The nanobody covered a patch of strands and adjoining loops on a cupin domain from Peptoniphilaceae, a surface where nonpolar side chains lay among polar and charged ones. All structures and binding outcomes described here were computational predictions, and none was measured.

Target sequence: MKYSVKDTSAKAHNIYESDNQVVTHLNLKAGESIPSHNSDMSVVVVIYEGEIIFTEENKDYTIKAGDIITLKPNLSHSLKALEDSKLMVIKSDLK

Starting nanobody sequence: QVQLVESGGGLVQPGRSLRLSCAASGYILILDRAAWYRQAPGKQRELVASIGLLGRTKYADSVKGRFTISRDNGKNTVYLQMNSLKPEDTAVYYCNVSNGTYWGQGTQVTVSS

Structure prediction before any mutation:
């Protein structure tokens, strides 16, 4: 099944949901942040436009198109957009 | 910078319903679990309901079957539908996200004749 971004004006919306997986699209303007938080699911972040600083606990990663971040459950993280950025966030309940 | 604003509280008679809302700004509710807690005078704050990313819900035994947590991801808002209210439901109700990291100011619910 093909799923597409539906609301390009929303800061966040889900484009896919199942019993054990959610794919969320993020549309961040330059300077916007996602404050520190954690998830009880495994996370993969795929940036496809722009550039962000991704912070896991106390380590920063600058990522852009072609990069991904992976997180084990329950690790605190935050994001800061250095420029207008678009990302897919895949969260999975992996046993 | 993160703000959670609860609304919908008030004074109601036993048996009536209220719907609480928690509007978030500076935080995206669909990124993590959201929850409602309550605190009555002289008591510890207790979990009332939570809703996870997959829509899985959890309720305190005292509210099961009467309260329903839900969220509207498009409006960045989480709700608590409270039916069949009892005097023992009287408390300040708090919205919480990020597993205790961010809290709202609370909204008073009073159930009294």
């Amino acid at each position: 099944m093909k799923y597409s971004v539906k609301d390009t004006s929303a800061k966040a919306h889900n484009i896919y949901e199942s019993d054990n997986q959610v794919v969320t699209h993020l549309n961040l303007k330059a300077g916007e942040s996602i404050p520190s938080h954690n998830s009880d699911m495994s996370v993969v972040v795929v940036i496809y436009e722009g550039e962000i600083i991704f912070t896991e606990e106390n380590k920063d990663y600058t990522i852009k198109a072609g990069d991904i971040i992976t997180l084990k459950p329950n690790l605190s993280h935050s994001l800061k957009a250095l420029e207008d950025s678009k990302l897919m966030v895949i969260k999975s309940d992996l046993k | 910078q993160v703000q959670l604003v609860e609304s919908g509280g008030g004074l109601v008679q036993p048996g009536r319903s209220l719907r609480l809302s928690c509007a978030a700004s500076g935080y995206i509710l669909i990124l993590d679990r959201a929850a409602w807690y309550r605190q009555a005078p002289g008591k510890q704050r207790e979990l009332v309901a939570s809703i996870g990313l997959l829509g899985r819900t959890k309720y305190a035994d005292s509210v099961k079957g009467r309260f329903t947590i839900s969220r509207d991801n498009g409006k960045n808002t989480v709700y608590l539908q409270m039916n069949s209210l009892k005097p023992e439901d009287t408390a300040v109700y708090y919205c919480n996200v990020s597993n205790g990291t961010y809290w709202g100011q609370g909204t008073q619910v009073t159930v009294s004749s």

Numbering is sequential along each chain, with no antibody scheme, and residues belong to the binder unless marked as the target's. At the start, CDR1 lay against target K11, A12, H13, I34 and H37 and also reached target D40 and K91. CDR2 covered target D19 to Q21 and M41, while CDR3 met target S36 and H37.

The first variant, L54I/Y102V, was predicted to weaken binding. In CDR2, L54 had rested against target D19, N20, Q21 and M41, and in CDR3, Y102 had hydrogen-bonded to the backbone of target S36. Valine has no hydroxyl for such a bond, but the complex could not be modelled reliably, and this pair alone could not show which replacement mattered.

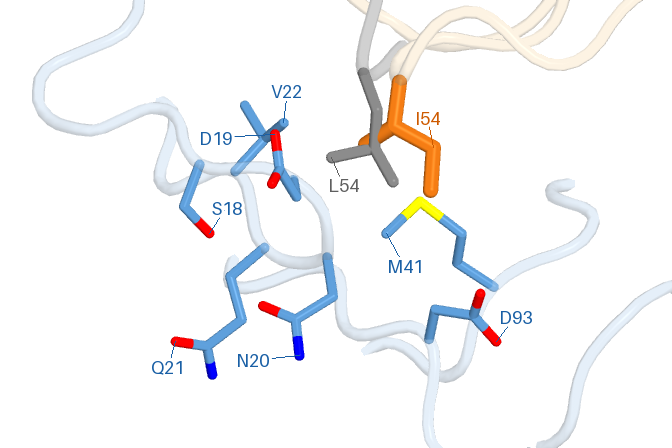
L54I near target D19, N20, Q21 and M41, with the old side chain in gray, the new one in orange and target residues in blue. In every panel, a dashed line is a polar contact in that particular model; only those that persist from model to model count as bonds in the text.

L54V left predicted binding about the same. The shorter valine only grazed target S18 and D19, giving up leucine's broader packing, which suggested that this packing contributed little. Leucine was retained.

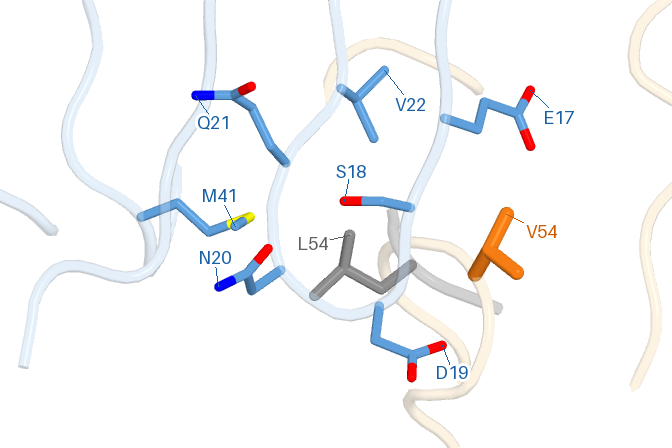
L54V beside target S18, D19, N20 and Q21.

G26N, in CDR1, made no appreciable difference to predicted binding. Asparagine, like glycine, only brushed target P35, and its amide found no partner. L31 lost its contact with target I34 at no evident cost.

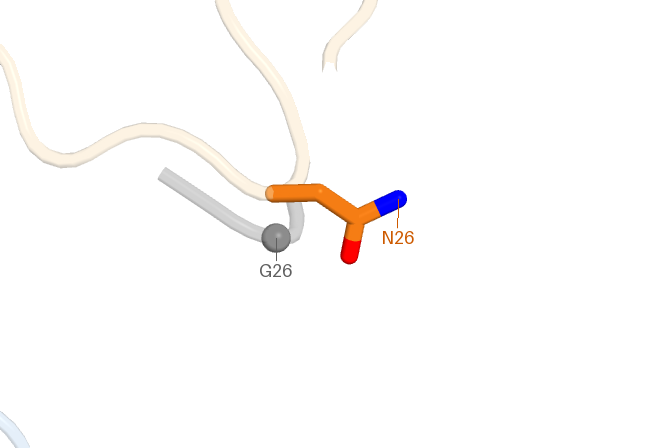
G26N, with no target residue near enough to be drawn.

With L54Y, the nanobody was predicted to bind more weakly, and no dependable placement on the target emerged. A large aromatic ring may have fitted poorly where leucine had lain, between the target's D19 to Q21 stretch and M41.

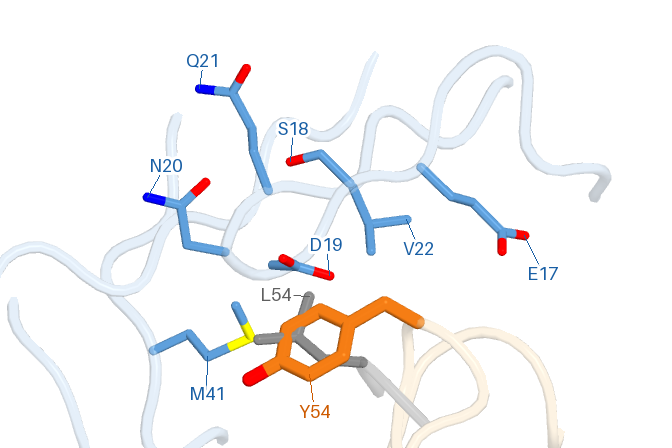
L54Y with target E17 to V22 and M41.

L54I on its own was predicted to leave binding essentially unchanged. Isoleucine kept the packing with target D19 and N20 but not Q21 or M41, and R56 lost its hydrogen bond to the target D19 backbone. This tolerance pointed to Y102V, alone or in combination, as the likely source of the first variant's loss.

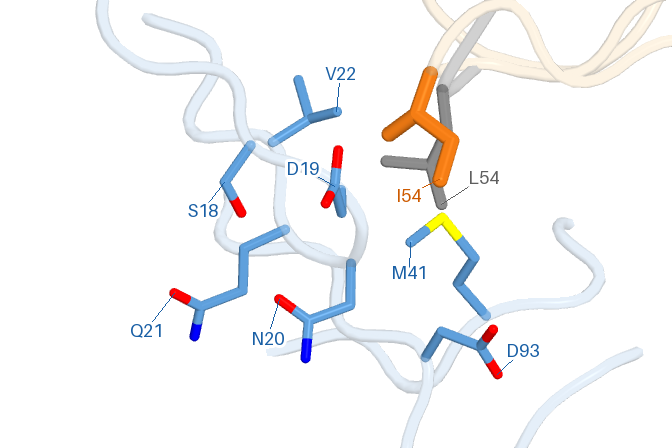
L54I alongside target D19, N20, Q21 and M41.

D32K/R33H, in CDR1, brought a large predicted loss. D32 had made only glancing contact with target N38, S39 and K91, whereas R33 had formed a salt bridge with target D40. Histidine is shorter than arginine and mostly neutral, so it would probably forfeit that bridge, and lysine might repel target K91. Without a trustworthy model or single replacements, these explanations could not be separated.

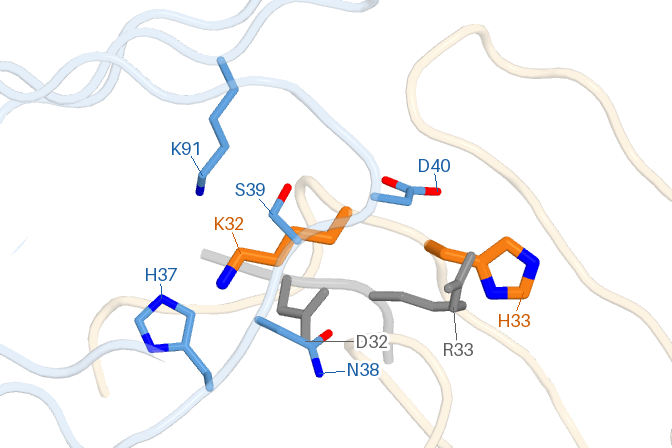
D32K/R33H near target N38, S39, D40 and K91.

I30S/S98N was predicted to diminish binding. I30 in CDR1 had packed against target A12 and H13, and S98 in CDR3 against target H37. Serine offers the target strand much less nonpolar surface, and asparagine needs more room than serine. Either could have mattered, since the variant's binding geometry remained uncertain.

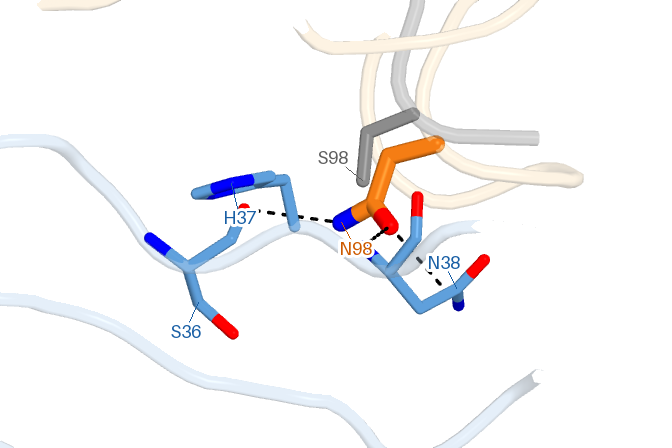
S98N beside target S36, H37 and N38.

Predicted binding held steady with I30F. The ring kept isoleucine's contacts with target A12 and H13 and extended to target N14, while L31 lost contact with target H37. The strand apparently had room for a larger hydrophobic group but gave no net reward for it.

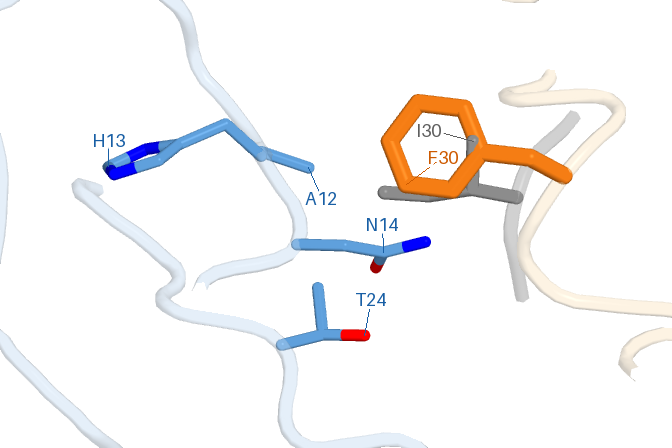
I30F with target A12, H13, N14 and T24.

G26M gave neither a predicted gain nor a loss. Methionine skimmed target S33, where glycine had skimmed target P35. Its neighbour Y27 traded target H37 for target K11, A12 and L28, and I28 left target K11, so this part of CDR1 seemed to exchange one set of contacts for a comparable one.

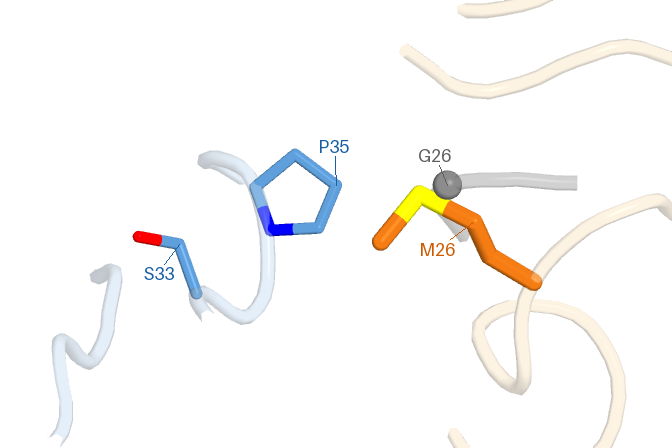
G26M near target S33 and P35.

L31E was predicted to weaken binding. This CDR1 leucine had nestled against target I34 and H37, with its backbone hydrogen-bonded to target K91. The variant yielded no reliable complex, but a plausible cause was the cost of stripping water from a carboxylate in a partly nonpolar site.

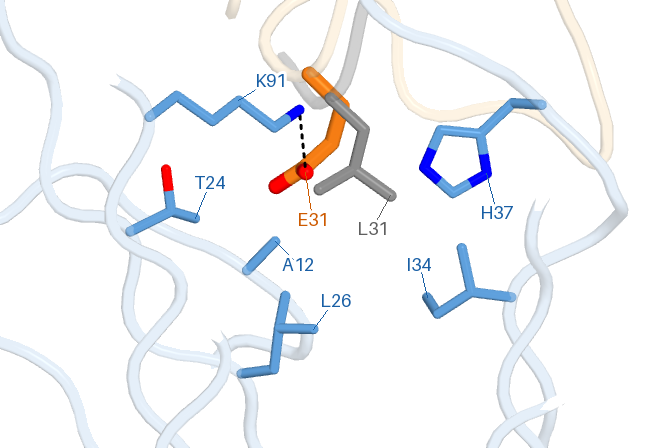
L31E among target L26, I34, H37 and K91.

For I30Y/L54W, the prediction was weaker binding. Bulky aromatics replaced the side chains facing target A12 and H13 and target D19 to Q21, and their new contacts could not be established. Since I30F had been tolerated and L54Y had not, tryptophan was the likelier cause, though it was never isolated. The starting sequence remained the best design so far.

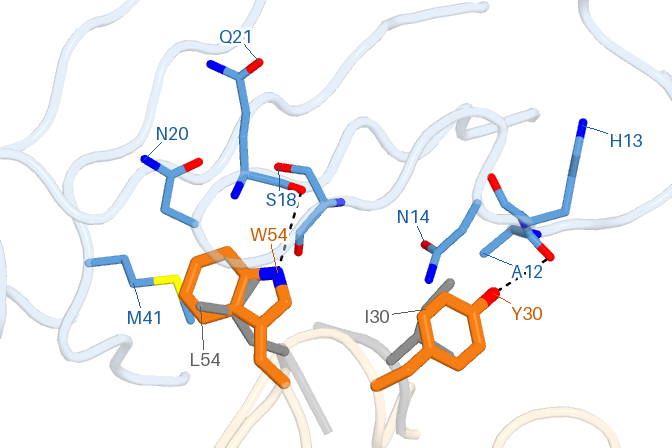
I30Y/L54W with target A12, H13, N14, N20, Q21 and M41.

I30L/L53E was predicted to strengthen binding and became the best design so far. In CDR2, L53 had simply packed against target M41 and K91. Glutamate kept the methionine contact while adding a salt bridge to target K91 and a hydrogen bond to target S39, despite the like charge of target D40 nearby.

L30 held on to target A12 and exchanged target H13 for T24. R33 gained hydrogen bonds to target N38 and packing with target S39, while L31 and S98 lost target H37. The new polar contacts offered an attractive explanation, but neither replacement was tested alone, and both were carried forward.

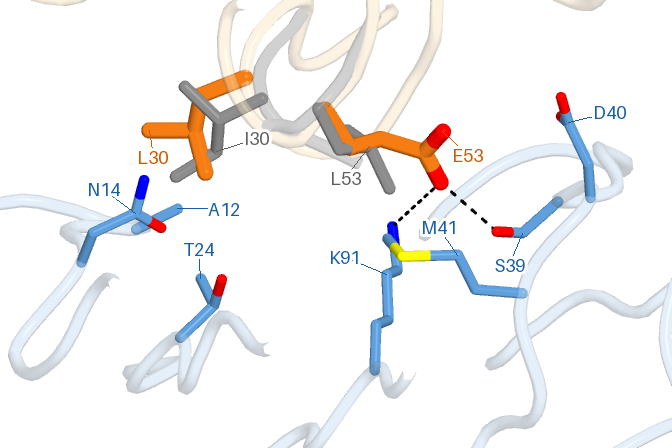
I30L/L53E with target A12, T24, S39, D40, M41 and K91.

On that background, Y27D produced a predicted loss. The tyrosine had lain against target P35 and H37, whereas aspartate formed a salt bridge with target K11. I28 meanwhile lost target K11 and A12, and L30 lost target A12. The ion pair apparently could not repay the packing surrendered along CDR1.

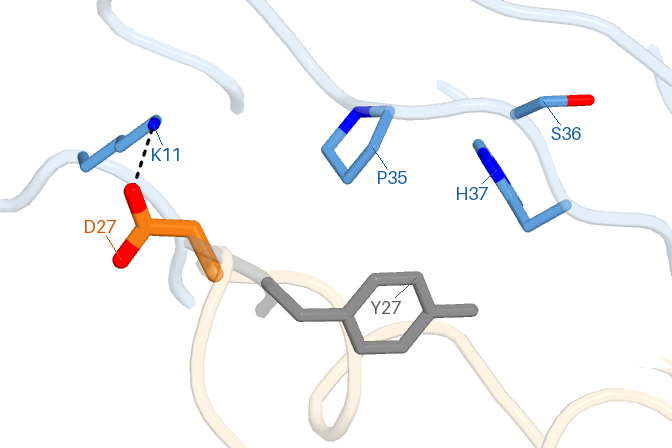
Y27D near target K11, P35 and H37.

L54T was predicted to boost binding and joined I30L/L53E in the best design so far. Threonine preserved leucine's contacts with target N20, Q21, V22 and M41, and it also packed against target D19 and hydrogen-bonded to its backbone. A small side chain with a hydroxyl plausibly suited this polar loop, since similarly shaped valine had brought no gain, albeit in the starting design.

Shifts elsewhere may also have contributed. L31 and S98 recovered target H37, and the S98 backbone bonded to target N38, while R33 lost its bonds to that asparagine and L31 left target I34.

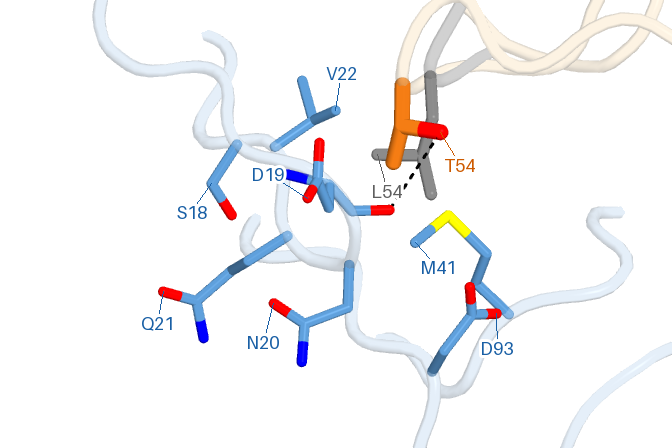
L54T beside target D19, N20, Q21, V22 and M41.

T54L/S98D was predicted to bind about as tightly as the best design so far and was not adopted. Leucine gave up the bond to target D19. D98 retained target H37 and a bond to the target N38 backbone, but lost the bond made by its own backbone. The aspartate, or new packing by I28 and L30, may have offset the removal of threonine.

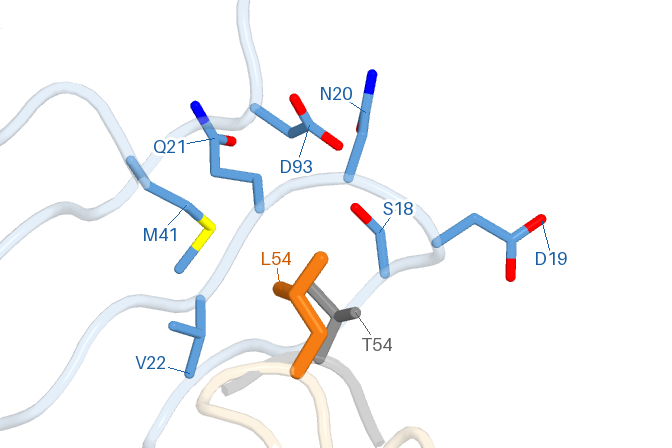
T54L with target D19 to V22 and M41.

The I28M variant was predicted to bind more weakly. Methionine touched target K11 and A12 just as isoleucine had, so the local contacts did not explain the result. Farther away, L31 switched from target H37 to I34, and the S98 backbone and N99 lost hydrogen bonds to target N38, suggesting an indirect cost in CDR3.

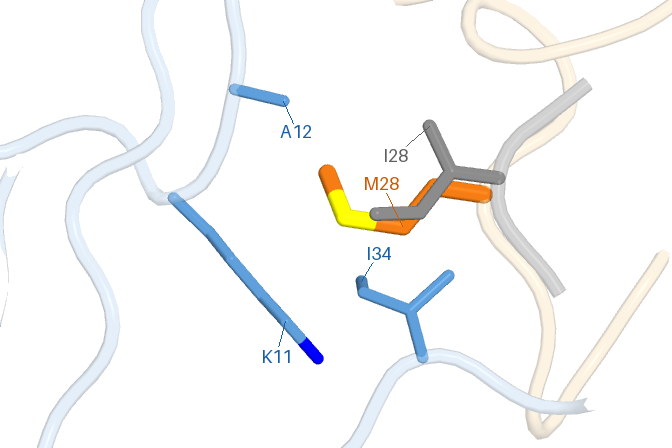
I28M near target K11, A12 and I34.

D32S gave a predicted gain and was carried into the best design so far. Serine, like aspartate, made only slight contact with target N38 and K91. However, E53 regained its salt bridge to target K91, which had lapsed in the preceding best design. L31 also moved from target H37 to I34, and T54 lost target V22. Removing a carboxylate that had no firm partner may have left the lysine freer to pair with E53.

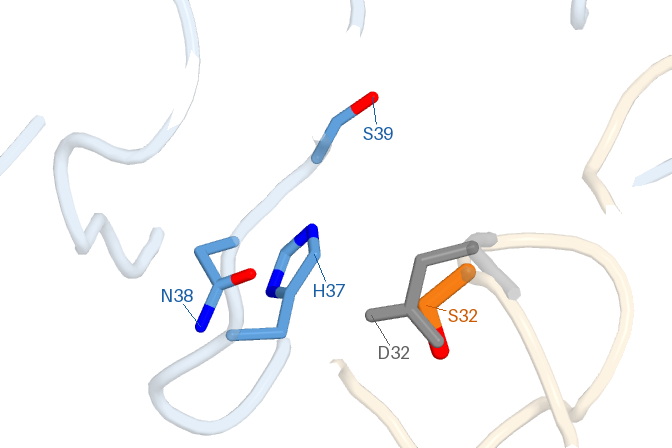
D32S beside target H37, N38 and S39.

E53D was predicted to diminish binding. Aspartate made the same kinds of contact as glutamate, including the hydrogen bond to target S39 and the salt bridge to target K91, so these gave no clear explanation. The shorter side chain may have required small adjustments to reach its partners, as T54 lost target Q21 and L31 exchanged target I34 for H37.

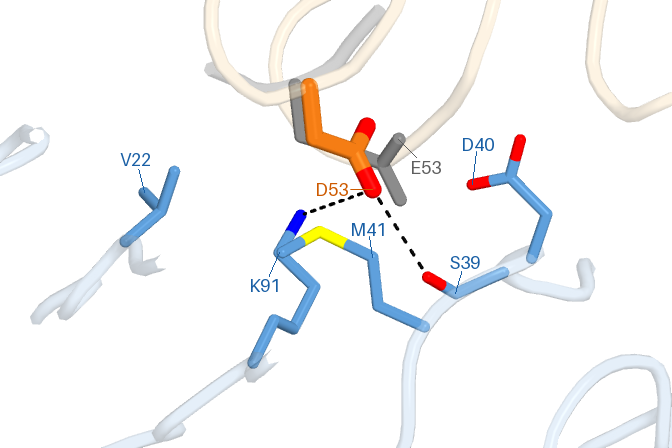
E53D among target S39, D40, M41 and K91.

G26R was predicted to weaken binding greatly. Where glycine had hardly met the target, arginine packed against target P35 and hydrogen-bonded to target S33. Yet Y27 lost both target P35 and H37, and I28 lost target K11. The long, charged side chain seemed to displace useful CDR1 packing, which new contacts by I28 and L30 did not make up for.

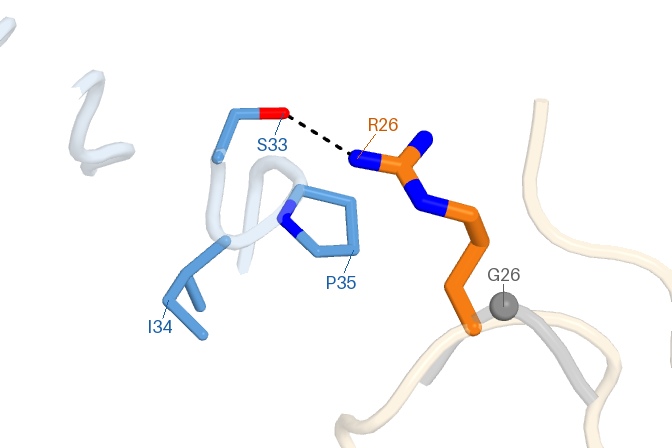
G26R near target S33, I34 and P35.

The best design overall carried I30L/D32S/L53E/L54T. It had a confidently modelled interface and was predicted to bind far more tightly than the starting nanobody.

Final sequence: QVQLVESGGGLVQPGRSLRLSCAASGYILLLSRAAWYRQAPGKQRELVASIGETGRTKYADSVKGRFTISRDNGKNTVYLQMNSLKPEDTAVYYCNVSNGTYWGQGTQVTVSS

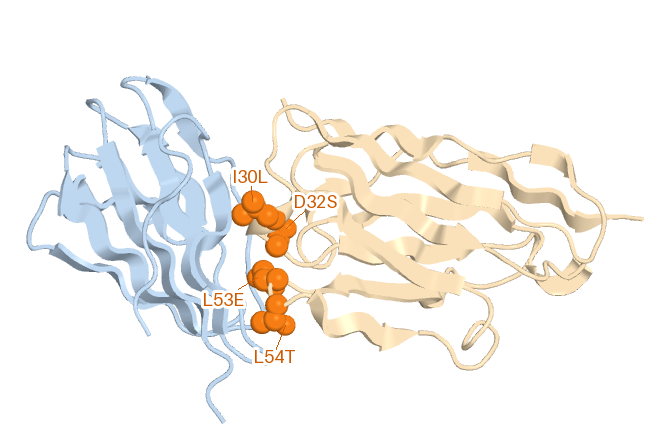
The whole final complex, with the target in pale blue, the binder in pale orange and side chains that differ from the start as orange spheres.

The predictions favored a binder that met one side of this patch with nonpolar packing and the other with well-placed polar groups. CDR1 supplied the packing, with aromatic Y27 on target P35 and H37, branched I28 on target K11 and A12, a hydrophobic residue at position 30 over target A12, and L31 on target I34. On the polar side, they favored glutamate at position 53 to reach target S39 and K91, threonine at 54 against the target D19 loop, and a small neutral serine at 32. The best design also kept R33 paired with target D40 and Y102 bonded to the target S36 backbone, while S98, N99 and T101 bonded to target N38, although none of these positions was tested singly.

The predictions argued against acidic residues at positions 27 and 31, arginine at 26, methionine at 28, the shorter aspartate at 53 and large aromatics at 54. A new salt bridge or hydrogen bond did not by itself bring a predicted gain, particularly when it came at the expense of the packing around Y27 and I28.